Target, a DUF2255 family protein from Actinomycetes: MPMAAWNEEELARIDAADEVTLESERLDGSLRVPVPMWAVSAGGRAYVRAINGRISPWFRGVQSRNQGRVTATGFGTDVAFHDAEPAEQALVDDAYRAKYGHHDHLGMVLTEQARQATLRLTPR

Starting nanobody, numbered sequentially: QVQLVESGGGLVQAGDSLRLACAASGIDFSMYVMGWFRQAPGKEREYIARILGSNRSAYYADSVKGRYTISRDNAKNTAYLQMNSLKPEDTANYYCAAQSFLFFDGDPEDYNYWGQGTQVTVSS

Backbone model:
Amino acid sequence: MPMAAWNEEELARIDAADEVTLESERLDGSLRVPVPMWAVSAGGRAYVRAINGRISPWFRGVQSRNQGRVTATGFGTDVAFHDAEPAEQALVDDAYRAKYGHHDHLGMVLTEQARQATLRLTPR
Amino acid sequence: QVQLVESGGGLVQAGDSLRLACAASGIDFSMYVMGWFRQAPGKEREYIARILGSNRSAYYADSVKGRYTISRDNAKNTAYLQMNSLKPEDTANYYCAAQSFLFFDGDPEDYNYWGQGTQVTVSS
């Protein structure tokens, strides 16, 4: 199926939200427990990272189907998840620095562990 | 030093309502997921409800859905549990719990801080 691109309003709402809520789908399509997290946009795309890396329960949950739902203030939408490529990481790092640069925990999303657990979100 | 202090428990009759409060200190409250749990004598601790920090989304266990409402007042660093239509089966020690949303991993038992509990007893 063709993937829809994010529109400017959707990306702006993601950027304005301090946190988003992510729900991954189980194999039967039901949603897992909602997990709040930071999210950024960069290059017309949206990203999240797991600070505990690829072994984190929510990240492993995503990997079972790579589909789910993301909710930010004022909107929610179904998404597909993709592992971000190494070439995307510098742009994603800069987006986290720009959005959360004053936060004491910024360093946790800029580790190699977190980079290896970076997901690009696409609307479906 | 982090402290969570529950209050509002007591002895009530079936059909009554109670409102529990959880006063938090020593944390940046708006960055924390707050949860309520209960433990009846001889039973394992049961998850009841949780509420996210910034968007205040609330989630409930099936056993209390429709009868309980979780809320929070971030200016007062306090979470609340409104319990309506109480039944003798709701008799338990009620605990609040807190976890930073950055470390919340989707496990409903994954809370770093716990209160000492407040007793609710519902007589028939």

All structures and binding changes here are computed predictions, not measurements.

## Design 1

Q: The binder's N55 (CDR2) hydrogen-bonds to target T21, and its F103 (CDR3) rests against target I51 and M108. Is the N55→D, F103→V variant predicted to bind worse than the starting nanobody?

A: Yes, worse. No reliable pose emerges, so neither substitution can be singled out. The starting nanobody remains the template, the best design so far.

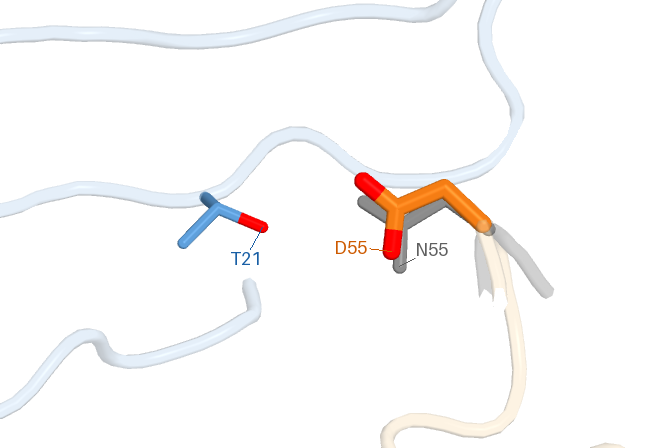
N55→D overlaid on the earlier pose near target T21, with the old side chain gray, the new one orange and target residues blue. Only one of the repeated predictions is pictured each time, with dashes for its possible hydrogen bonds; the text counts only contacts that most of the models share.

## Design 2

Q: The binder's L52 (CDR2) touches target P36. Is L52→F predicted to strengthen or weaken binding?

A: Predicted to strengthen it. F52 covers target T21, P34, V35 and P36, probably because a broad ring suits this proline-rich surface. The template gains F52.

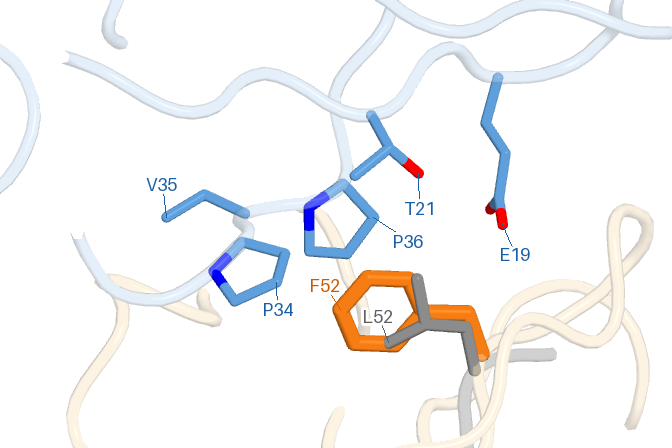
L52→F beside target T21, P34, V35 and P36.

## Design 3

Q: The binder's E109 (CDR3) makes no lasting target contact. Is E109→D harmful or helpful to the modelled complex?

A: Neither; roughly neutral. D109 keeps the charge and also stays off the target. A backbone hydrogen bond between binder G53 and target E19 disappears at little apparent cost. The template is unchanged.

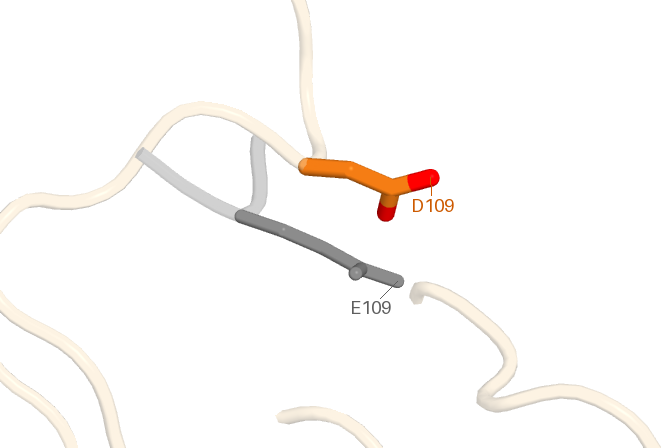
E109→D, with no target residue close enough to draw.

## Design 4

Q: The binder's V33 (CDR1) grazes target P36, and its Y59 (CDR2) lies against target P34. Is V33→S with Y59→R a predicted upgrade?

A: No, a large downgrade, and the template stays. The pose is uncertain, but both substitutions put more polar groups beside prolines, which may prefer nonpolar partners.

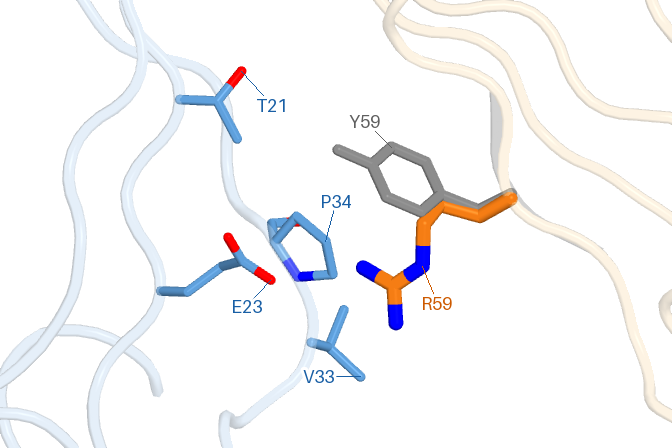
Y59→R overlaid on the earlier pose, near target T21, E23, V33 and P34.

## Design 5

Q: In CDR3, L102 contacts target W38, I51 and H105, while G106 brushes target V33 and V35. Any predicted binding benefit from L102→I with G106→L?

A: None. The pair is a liability and is dropped. The variant cannot be placed reliably, so contacts do not explain the loss.

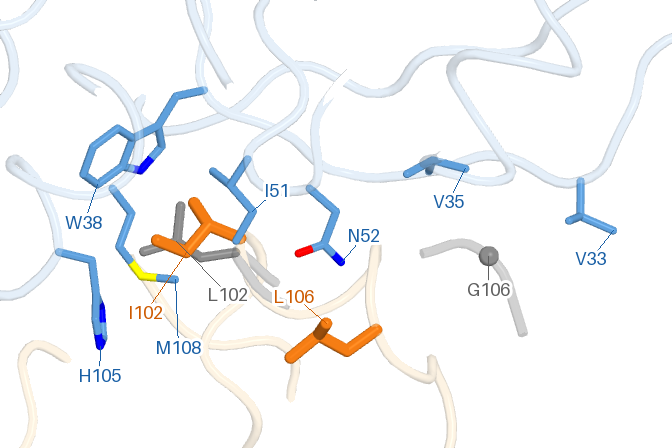
L102→I and G106→L among target V33, V35, W38, I51 and H105.

## Design 6

Q: The binder's F101 (CDR3) nestles against target E19, P36, M37 and W38. Does F101→Y weaken or strengthen the predicted grip?

A: It weakens it, so the template keeps F101. There is no dependable pose, but the added hydroxyl may be hard to accommodate in this largely nonpolar spot.

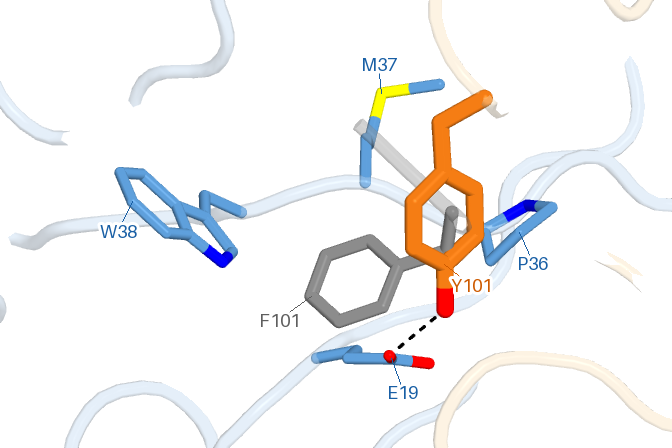
F101→Y beside target E19, P36, M37 and W38.

## Design 7

Q: The binder's M31 (CDR1) touches target H103, and its F52 covers target T21 and P34 through P36. Is the M31→I, F52→L variant predicted to bind worse than the template?

A: Yes, far worse, and neither substitution is kept. The pose is unresolved. Undoing the gain from design 2 probably contributes, and M31→I may add to the damage.

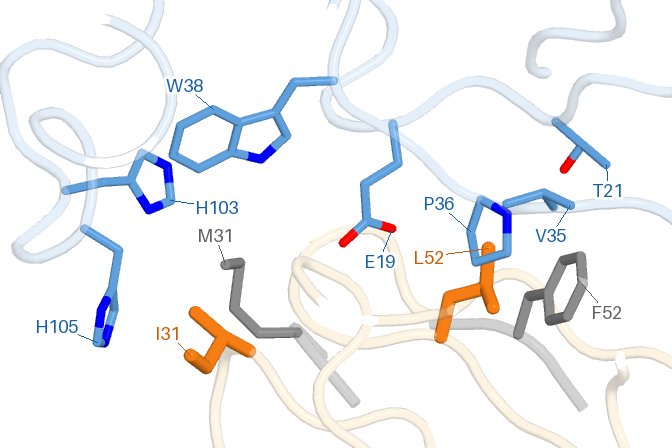
F52→L and M31→I with target T21, P36, W38 and H103.

## Design 8

Q: The binder's F52 spans target T21, P34, V35 and P36. Is F52→Y predicted to strengthen or weaken binding?

A: Neither; predicted binding stays about the same. Y52 touches both prolines and hydrogen-bonds to the target's P34 backbone, perhaps offsetting lost contact with T21 and V35. The template keeps F52.

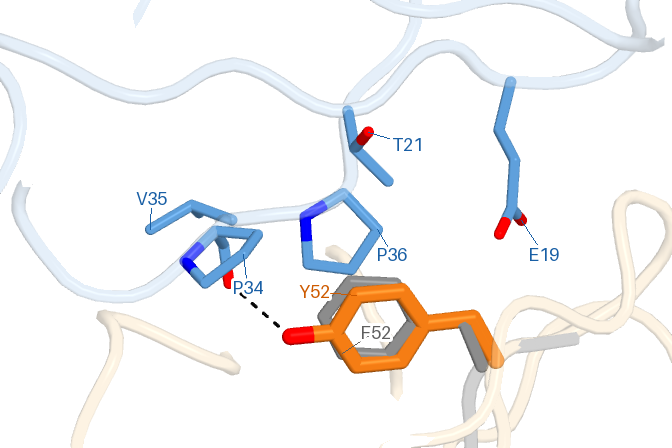
F52→Y beside target T21, P34, V35 and P36.

## Design 9

Q: The binder's S100 (CDR3) has no consistent target partner. Is S100→F harmful or helpful to the modelled complex?

A: Helpful. F100 reaches target H105, and contact between the rings probably outweighs losing the backbone hydrogen bond from binder G53 to target E19. F100 joins the template.

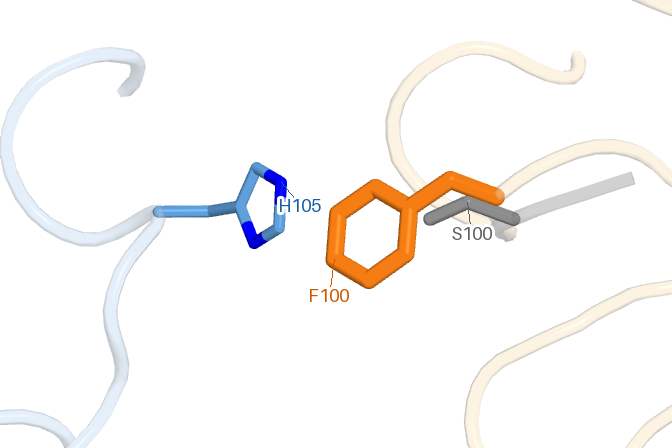
S100→F beside target H105.

## Design 10

Q: The binder's M31 now only grazes target H103, while its N55 hydrogen-bonds to target T21. Is M31→T with N55→R a predicted upgrade?

A: No, a downgrade, and the template stands. R55 keeps the bond and reaches target T71 and A72, and binder F100 picks up target H103, but T31 has no steady partner. Losing methionine may outweigh those gains, though the paired substitutions leave this uncertain.

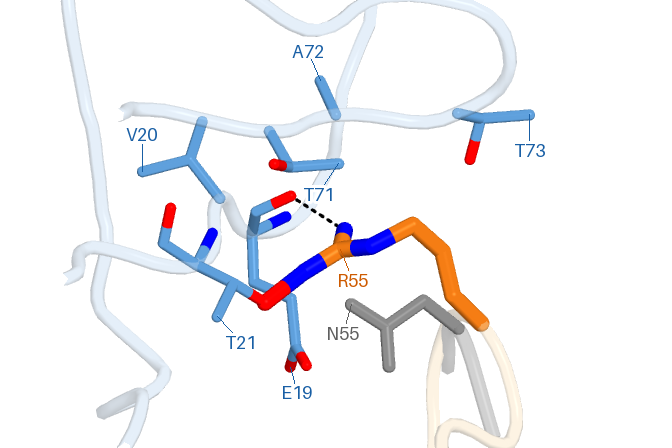
N55→R near target E19, T21, T71 and A72.

## Design 11

Q: The binder's N55 bonds to target T21, and its F103 leans on target I51 and M108. Any predicted binding benefit from N55→S with F103→S?

A: Yes, a predicted benefit, and both enter the template. S55 touches and hydrogen-bonds to target E19, while S103 only skims target I51 and N52. Binder S54 gains a hydrogen bond to target D18, and binder M31 and F100 reach target H105 and M108 respectively, although binder F101 leaves E19. The smaller side chains may together let the loops settle differently.

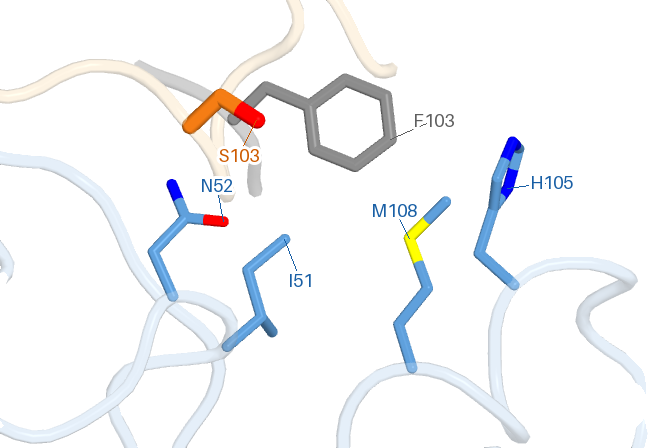
F103→S near target I51, N52, H105 and M108.

## Design 12

Q: The binder's V33 just reaches target P36. Is V33→I a predicted upgrade?

A: Yes, an upgrade. I33 sits against P36, its extra carbon probably filling a gap, although binder F52 loses target V35 and binder L102 loses target I51. I33 is carried forward.

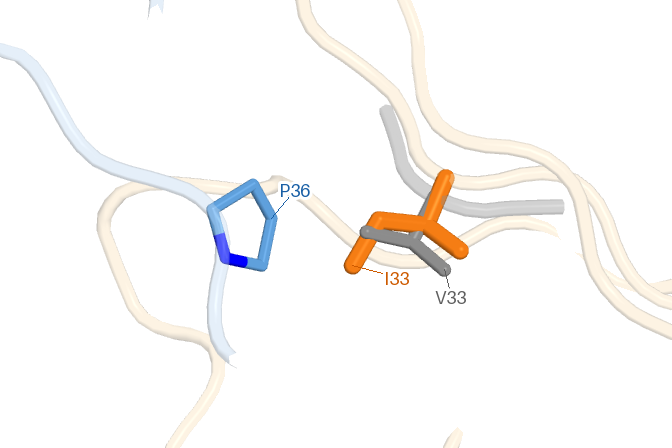
V33→I beside target P36.

## Design 13

Q: The binder's M31 now lies against target W38 and H105. Does M31→S weaken or strengthen the predicted grip?

A: It weakens it. Serine seems too short to reach those rings, and binder S54 loses its packing against target D18 and its backbone bond to target E19. The template keeps M31.

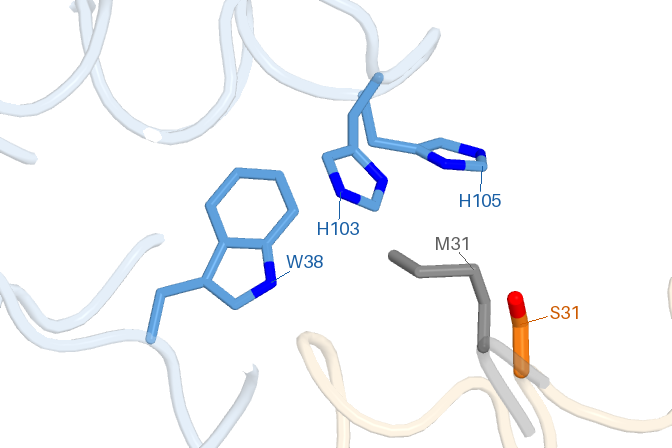
M31→S near target W38, H103 and H105.

## Design 14

Q: The binder's G106 lightly touches target V33 and V35. Is the G106→L variant predicted to bind worse than the template?

A: No, it is about equivalent, and G106 stays. L106 meets target R32, P57 and W58, and binder D105 touches W58 and bonds to its backbone. Losses may cancel these gains: binder F104 leaves target V35, and binder S54 loses its backbone bond to target E19. This hints that L102→I is the liability in design 5, though the templates differ.

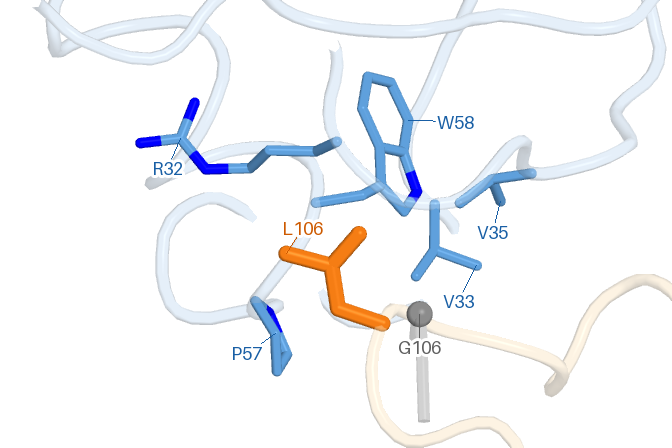
G106→L near target R32, V33, V35, P57 and W58.

## Design 15

Q: The binder's S57 (CDR2) grazes target T21, and its F101 contacts target P36, M37 and W38. Is S57→R with F101→M predicted to strengthen or weaken binding?

A: Predicted to strengthen it, and both are kept. R57 hydrogen-bonds to target T21 and touches T71, while M101 trades target W38 for E19. Binder D28 gains a hydrogen bond to target H105, and binder L102 regains target I51. Arginine's reach and methionine's flexibility may both help, but their effects cannot be separated.

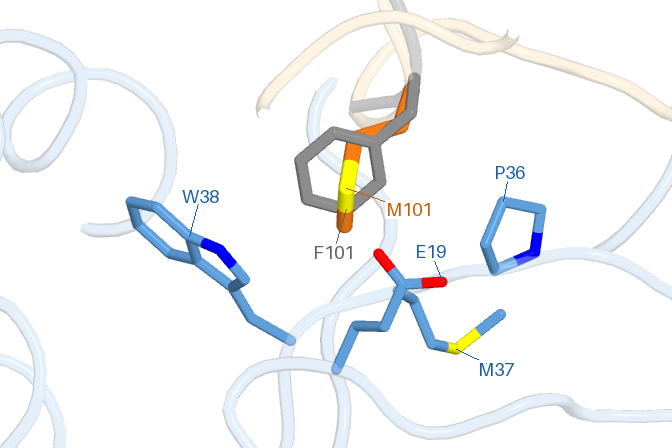
F101→M beside target E19, P36, M37 and W38.

## What the target wants

Design 15 is the best overall, with a confidently modelled interface and far better predicted binding than the start: QVQLVESGGGLVQAGDSLRLACAASGIDFSMYIMGWFRQAPGKEREYIARIFGSSRRAYYADSVKGRYTISRDNAKNTAYLQMNSLKPEDTANYYCAAQFMLSFDGDPEDYNYWGQGTQVTVSS

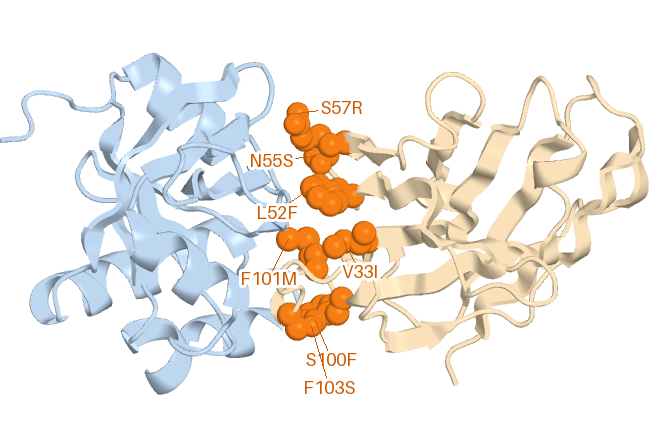
The final complex, with the target pale blue, the binder pale orange and side chains that differ from the start as orange spheres.

The predictions favor nonpolar cover for target P34 through P36: an aromatic ring at binder position 52 and isoleucine at 33, alongside Y59, M101 and F104. Around target W38, I51, H105 and M108, they favor the binder's large hydrophobic M31, F100 and L102.

At target D18, E19 and T21, they favor hydrogen-bonding partners, supplied by binder S54, S55 and R57. Support for S55 comes only together with S103, and for R57 only with M101.

The predictions disfavor shortening binder M31 or placing tyrosine at 101. They also disfavor V33→S with Y59→R, N55→D with F103→V, and L102→I with G106→L. Added contacts alone do not guarantee better predicted binding, especially when others are lost.